Designing a nanobody against the bacterial toxin RelE

The surface of RelE that this nanobody covers is a helix bearing both charged and greasy side chains, together with a neighboring strand.

The RelE sequence is: MRIVETPVFSRRVAELLSDDEYRVLQLRLLHSPETGRVIVRTGGARKVRWALPRTGKSRGVRVIYYYAAADGVIYMLAAYAKTEQRDLTSSQKNALRMIIAGFVGLTGLASRLDTVSRANLHA

The starting nanobody is: QLQLVESGGGLVQAGGSLRLSCTASGSYDGMGWFRQGPGKEREFVAYIFSDSDNTYYADSVKGRFTISRDNAKNTLYLQMNSLKSEDTAVYYCAAIKSFYSSSLVWGKGTRVTVSS

All structures and binding effects here are computed, not measured, and may be mistaken. Numbering runs sequentially along each chain, with no antibody scheme. Every substitution is in the nanobody, and each variant is built on and compared with the reference, the best design so far.

1. How does F49G+D51N+Y100E change binding? F49 lies against RelE's L27, R28 and H31, D51 hydrogen-bonds to that histidine, and Y100 grazes the target strand. Predicted binding erodes sharply, and no reliable pose emerges. Losing the ring at 49 plausibly leaves a gap over the helix, though the substitutions cannot be separated.

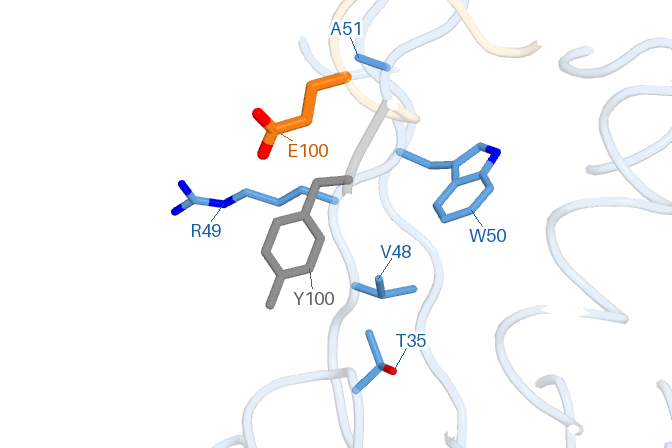
Y100E on the reference pose near RelE's T35, R49 and W50, with the old side chain gray, the new one orange and target residues blue. Dashes in these pictures mark polar contacts in a single prediction; the discussion ignores those that don't recur across predictions.

2. Is D51E+L104F likely to gain or lose affinity? D51 bonds to RelE's H31, while L104 rests on its D20 and V24. It is predicted to lose a great deal, with no trustworthy placement. Both substitutions keep their chemical character but add bulk, which suggests a tight fit.

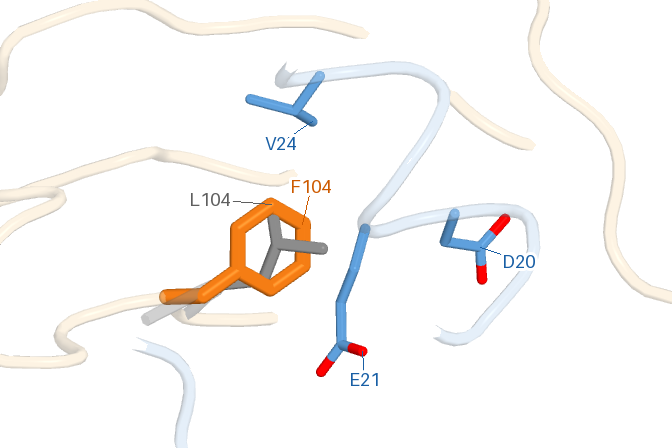
L104F on the reference pose, beside RelE's D20, E21 and V24.

3. How does F49D+Y56M+Y100V change affinity? F49 and Y56 both cover RelE's L27 and H31, and Y100 skims the strand. The prediction is lower affinity and an uncertain pose. Removing aromatic rings and placing a charge beside a leucine probably spoils hydrophobic packing.

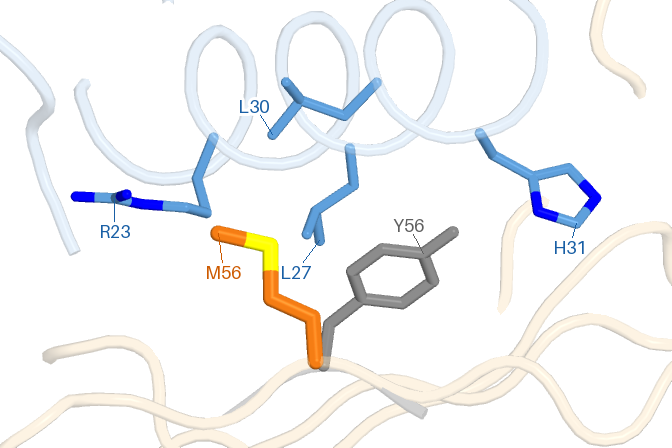
Y56M on the reference pose, near RelE's L27 and H31.

4. Is S52H+I96V+S103W a weaker or stronger partner? S52 brushes target H31, I96 touches target V24, and S103 meets target P53. Much weaker, the prediction suggests, with no settled pose. Tryptophan may be too large for the serine's place, but the cause is unresolved.

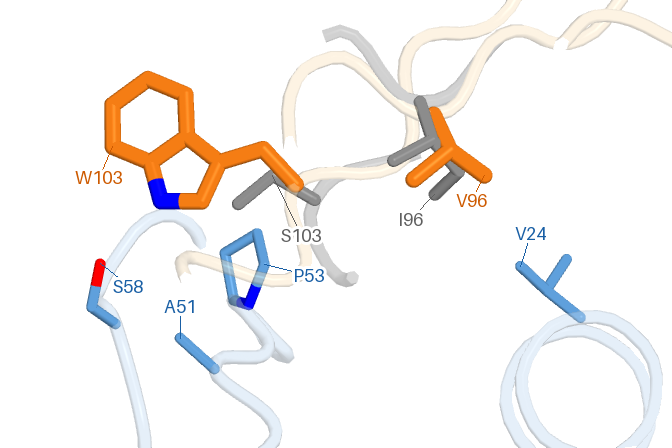
S103W and I96V on the reference pose, with RelE's V24, A51 and P53.

5. What does F99W+Y100Q+S103G do to binding? F99 leans on RelE's R28 and T35, Y100 grazes its strand, and S103 touches its P53. Modelled binding weakens, and the new contacts are unreliable. Glycine might loosen this binding loop just as tryptophan demands more room.

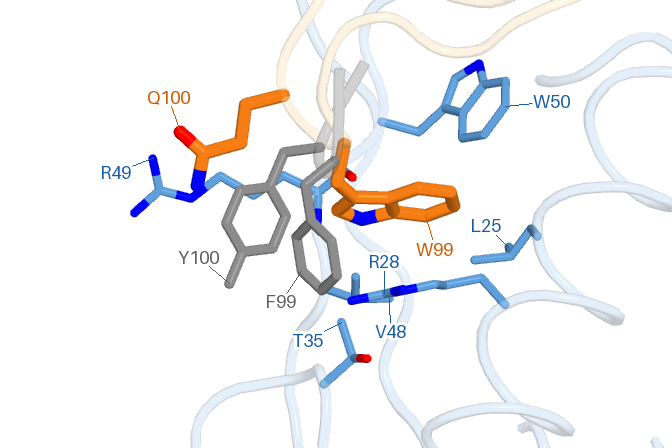
F99W and Y100Q near RelE's R28, T35 and W50.

6. Should F49Y+I96T+S102I gain or lose affinity? F49 and I96 sit on the helix, while S102 hydrogen-bonds to RelE's W50 and A51. It is expected to lose affinity, and its placement is doubtful. The added hydroxyl at 49 may fit poorly, though nothing isolates it.

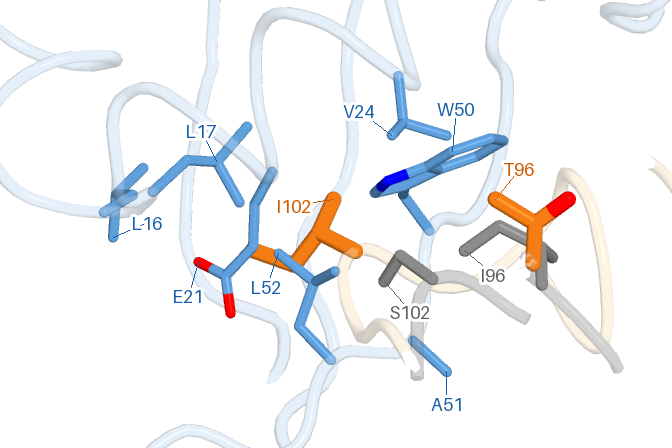
S102I and I96T on the reference pose, near RelE's V24, W50 and A51.

7. How does D29M+F49I+S102L affect affinity? D29 forms a salt bridge with RelE's R28, F49 covers the helix, and S102 bonds to the strand. Computed affinity falls, without a dependable pose. Methionine cannot keep the charge pair, and isoleucine lacks a flat ring, so either loss could contribute.

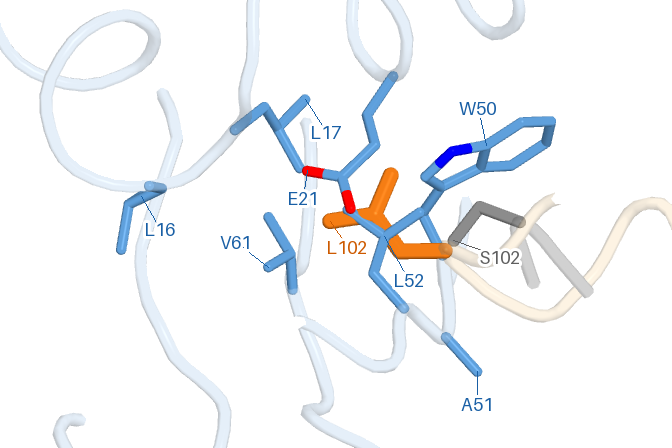
S102L on the reference pose, near RelE's E21, W50 and A51.

8. Does N54D+Y100P make a weaker or stronger partner? N54 only brushes RelE's H31, and Y100 lightly touches its T35 and strand. Stronger, by prediction, and this becomes the reference. Both new residues remain peripheral, but Y47 now reaches target V24, I96 target W50, and F99 target V48, while S102 stops packing against that tryptophan. Proline may stiffen the loop in a useful shape, although N54D could share the credit.

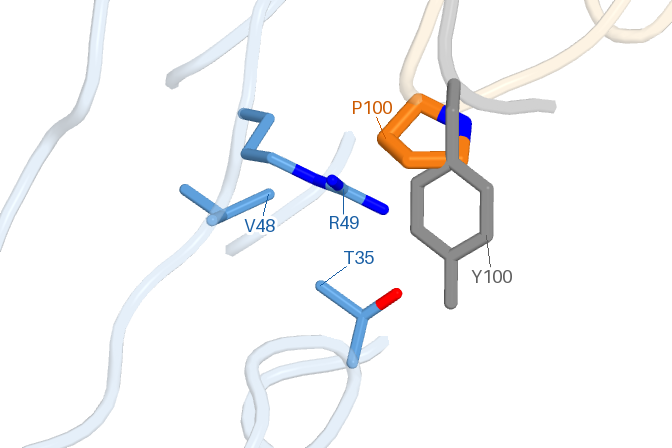
Y100P beside RelE's T35, V48 and R49.

9. How does Y47L+F99E alter binding? Y47 covers RelE's V24 and L27, and F99 spans its R28, T35, V48 and W50. Predicted binding erodes. The pose shifts, L47 keeps only target L27, and E99 finds no lasting partner. New hydrogen bonds, from D54 to target H31 and S98 to target R28, apparently cannot offset the thinner packing and a lost bond from Y56.

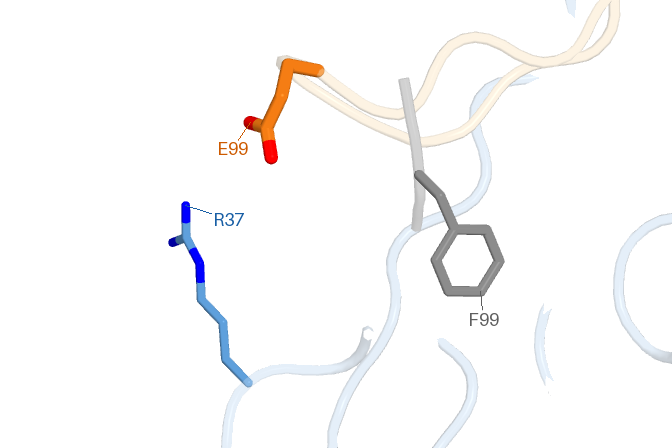
F99E near RelE's R37, with the old binder laid onto the new pose.

10. Will D29S+F99V+S103F gain or lose affinity? D29 and F99 both engage RelE's R28, and S103 touches its P53. A large loss is predicted, with no clear pose. The missing salt bridge or the extra bulk at 103 could be responsible.

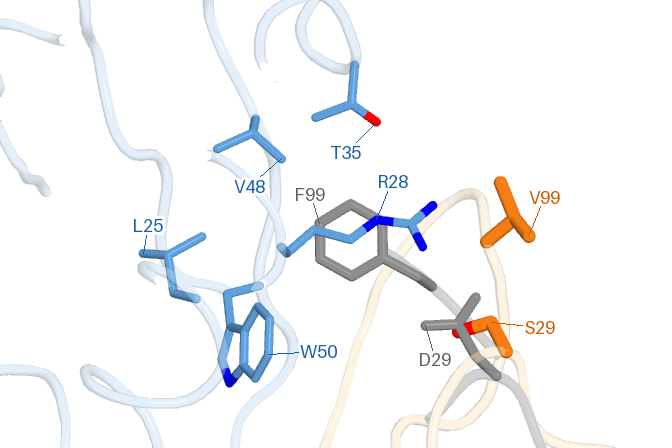
F99V and D29S around RelE's R28, T35 and W50.

11. What happens to affinity with F49M+D51L+L104R? F49 and D51 meet at RelE's H31, while L104 lies on its D20 and V24. Modelled affinity drops steeply, and the placement is unreliable. Leucine's side chain cannot hydrogen-bond to histidine, and arginine probably suits the valine poorly despite the acids nearby.

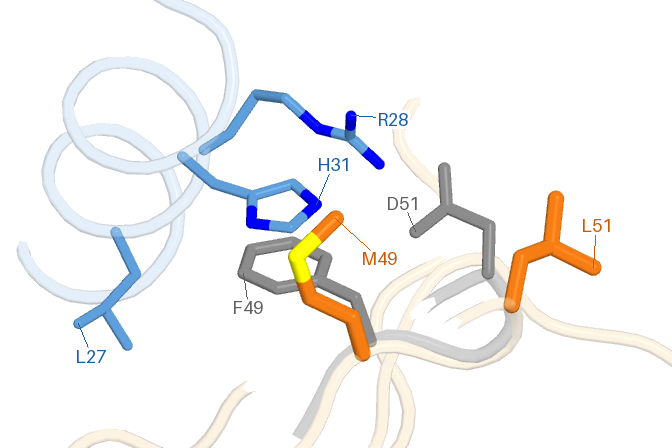
F49M and D51L on the reference pose, facing RelE's L27, R28 and H31.

12. Is S101E+L104N a weaker or stronger partner? S101 skims RelE's R49 and A51, and L104 contacts its D20 and V24. Far weaker in the prediction, with no convincing pose. Asparagine is near leucine in size but polar, hinting that 104 needs to be greasy, though the glutamate may also hurt.

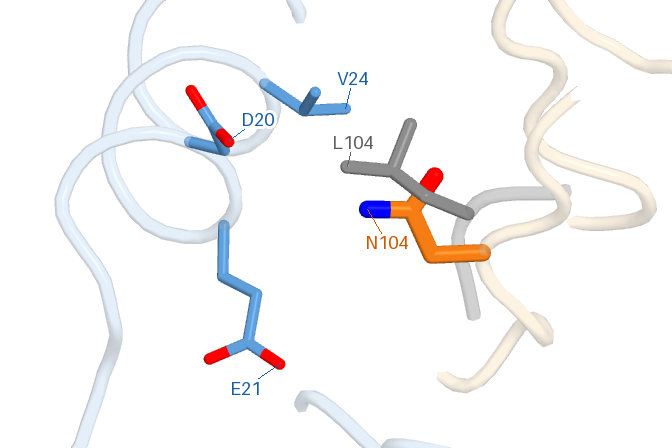
L104N beside RelE's D20, E21 and V24.

13. How does M31I+I96T+S101A change binding? M31 has no stable target contact, I96 rests on RelE's V24 and W50, and S101 hardly reaches the strand. It boosts predicted binding, and all three substitutions join the reference. A101 packs against target W50 and makes a backbone hydrogen bond with target A51, while P100 engages target R28 and T35. T96 merely grazes the helix, so the gain plausibly comes from a better-seated loop.

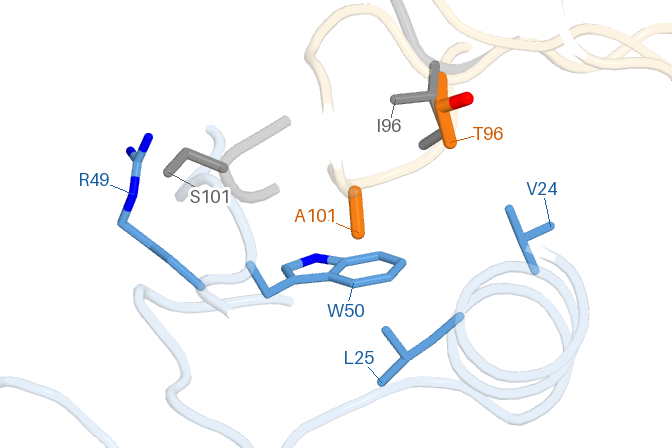
S101A and I96T near RelE's V24, R49 and W50, with the old binder laid onto the new pose.

14. Is K97P+F99G+S102I likely to gain or lose affinity? K97 has no regular partner, F99 lies on RelE's R28 and T35, and S102 touches its A51. A gain is predicted, making this the reference. I102 nestles against target V48 and W50 and pairs backbone to backbone with target R49 and A51, while D54 bonds to target H31. P97 and G99 make no lasting contact, and P100 loses its recent ones. Proline and glycine may reshape the loop to present the isoleucine to the strand. S102I and I96T both appeared in variant 6, so their surroundings seem to matter.

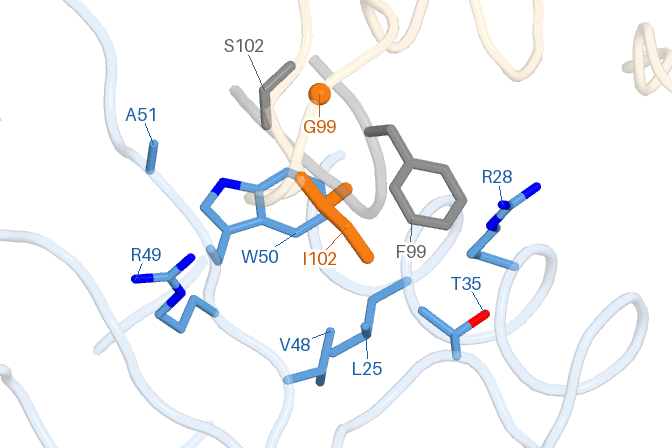
S102I and F99G with RelE's R28, V48, W50 and A51.

15. How does D51S+T96F+L104K change affinity? D51 bonds to target H31, T96 grazes target V24, and L104 now sits among target E21, V24 and W50. Computed affinity falls sharply, leaving the pose in doubt. Lysine may bury a charge against the valine and tryptophan, and phenylalanine could crowd the same area.

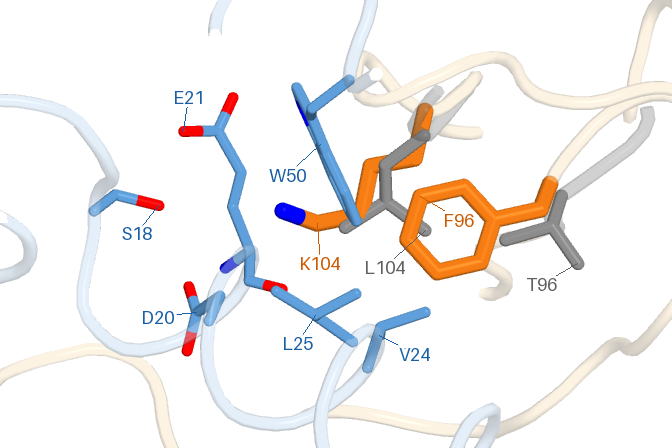
L104K and T96F on the reference pose, near RelE's E21, V24 and W50.

16. Does F49S+D51Q+S103V give a weaker or stronger partner? F49 and D51 hold the helix around RelE's H31, and S103 now touches its A51. Much weaker, as modelled, with no secure placement. Serine is probably too small and polar to replace the ring, though the other substitutions may contribute.

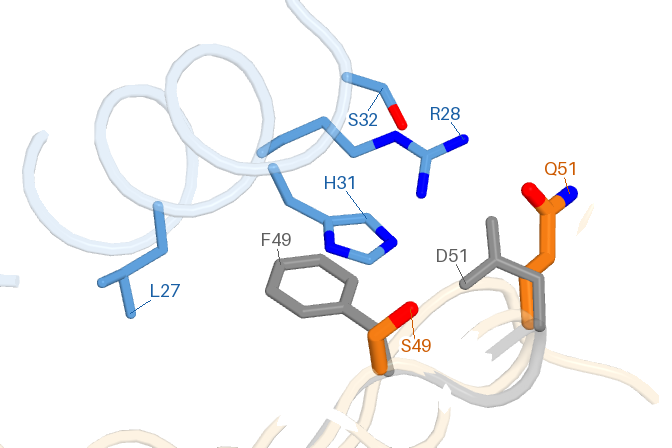
F49S and D51Q on the reference pose, facing RelE's L27, R28 and H31.

17. What does Y47F+D54Y do to binding? Y47 covers RelE's V24 and L27, and D54 hydrogen-bonds to its H31. Predicted binding stays about the same, so the reference stands. F47 keeps the packing, suggesting that the hydroxyl is dispensable. Y54 lets go of the histidine, but Y56 bonds to it instead, perhaps compensating.

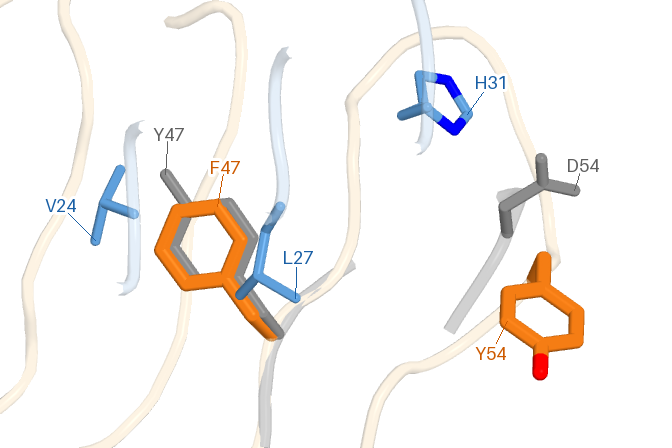
Y47F and D54Y with RelE's V24, L27 and H31.

18. Should F49R+S52E gain or lose affinity? F49 lies across RelE's L27, R28 and H31, and S52 brushes that histidine. A heavy loss is expected, and no firm pose is found. Arginine would put a positive charge beside target R28 where a hydrophobic ring was, a plausible cause.

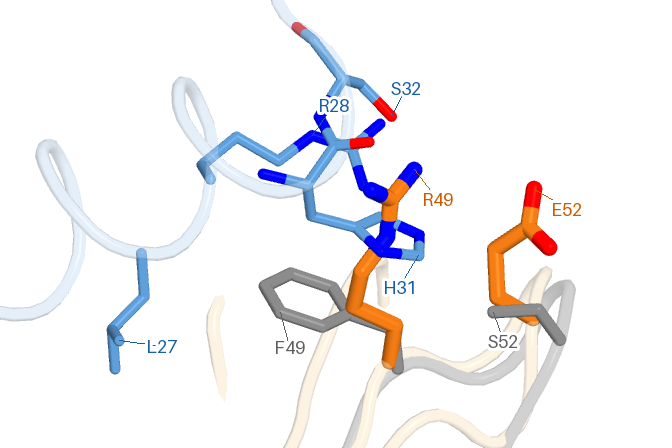
F49R and S52E on the reference pose, near RelE's L27, R28 and H31.

The best design is variant 14, which carries M31I+N54D+I96T+K97P+F99G+Y100P+S101A+S102I. It is predicted to bind far better than the starting nanobody, with a confidently modelled interface.

Its sequence is: QLQLVESGGGLVQAGGSLRLSCTASGSYDGIGWFRQGPGKEREFVAYIFSDSDDTYYADSVKGRFTISRDNAKNTLYLQMNSLKSEDTAVYYCAATPSGPAISLVWGKGTRVTVSS

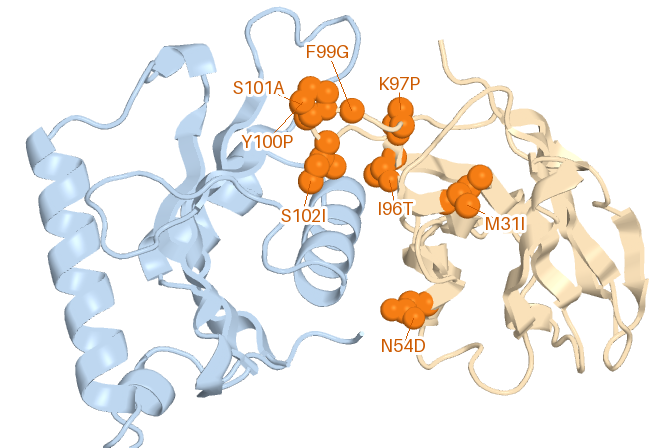
The final complex, with RelE pale blue, the nanobody pale orange and side chains that differ from the start as orange spheres.

Over RelE's helix, the predictions favor aromatic cover: phenylalanine at nanobody position 49, and tyrosine or phenylalanine at 47. They also favor aspartate at 51 to bond with target H31, and leucine at 104 against target V24 and W50. The nanobody's F34, F44 and W106 add packing, and its R42 pairs with target D20, though these were never varied. Along the strand, the favored loop offers its backbone for hydrogen bonds, with a small residue at 101 and a hydrophobic isoleucine at 102, perhaps positioned by the nearby prolines and glycine.

The predictions argue against replacing the nanobody's F49, D51 or L104, and suggest keeping its D29 and the small S103. Every variant that altered one of these fared worse, although always alongside other substitutions.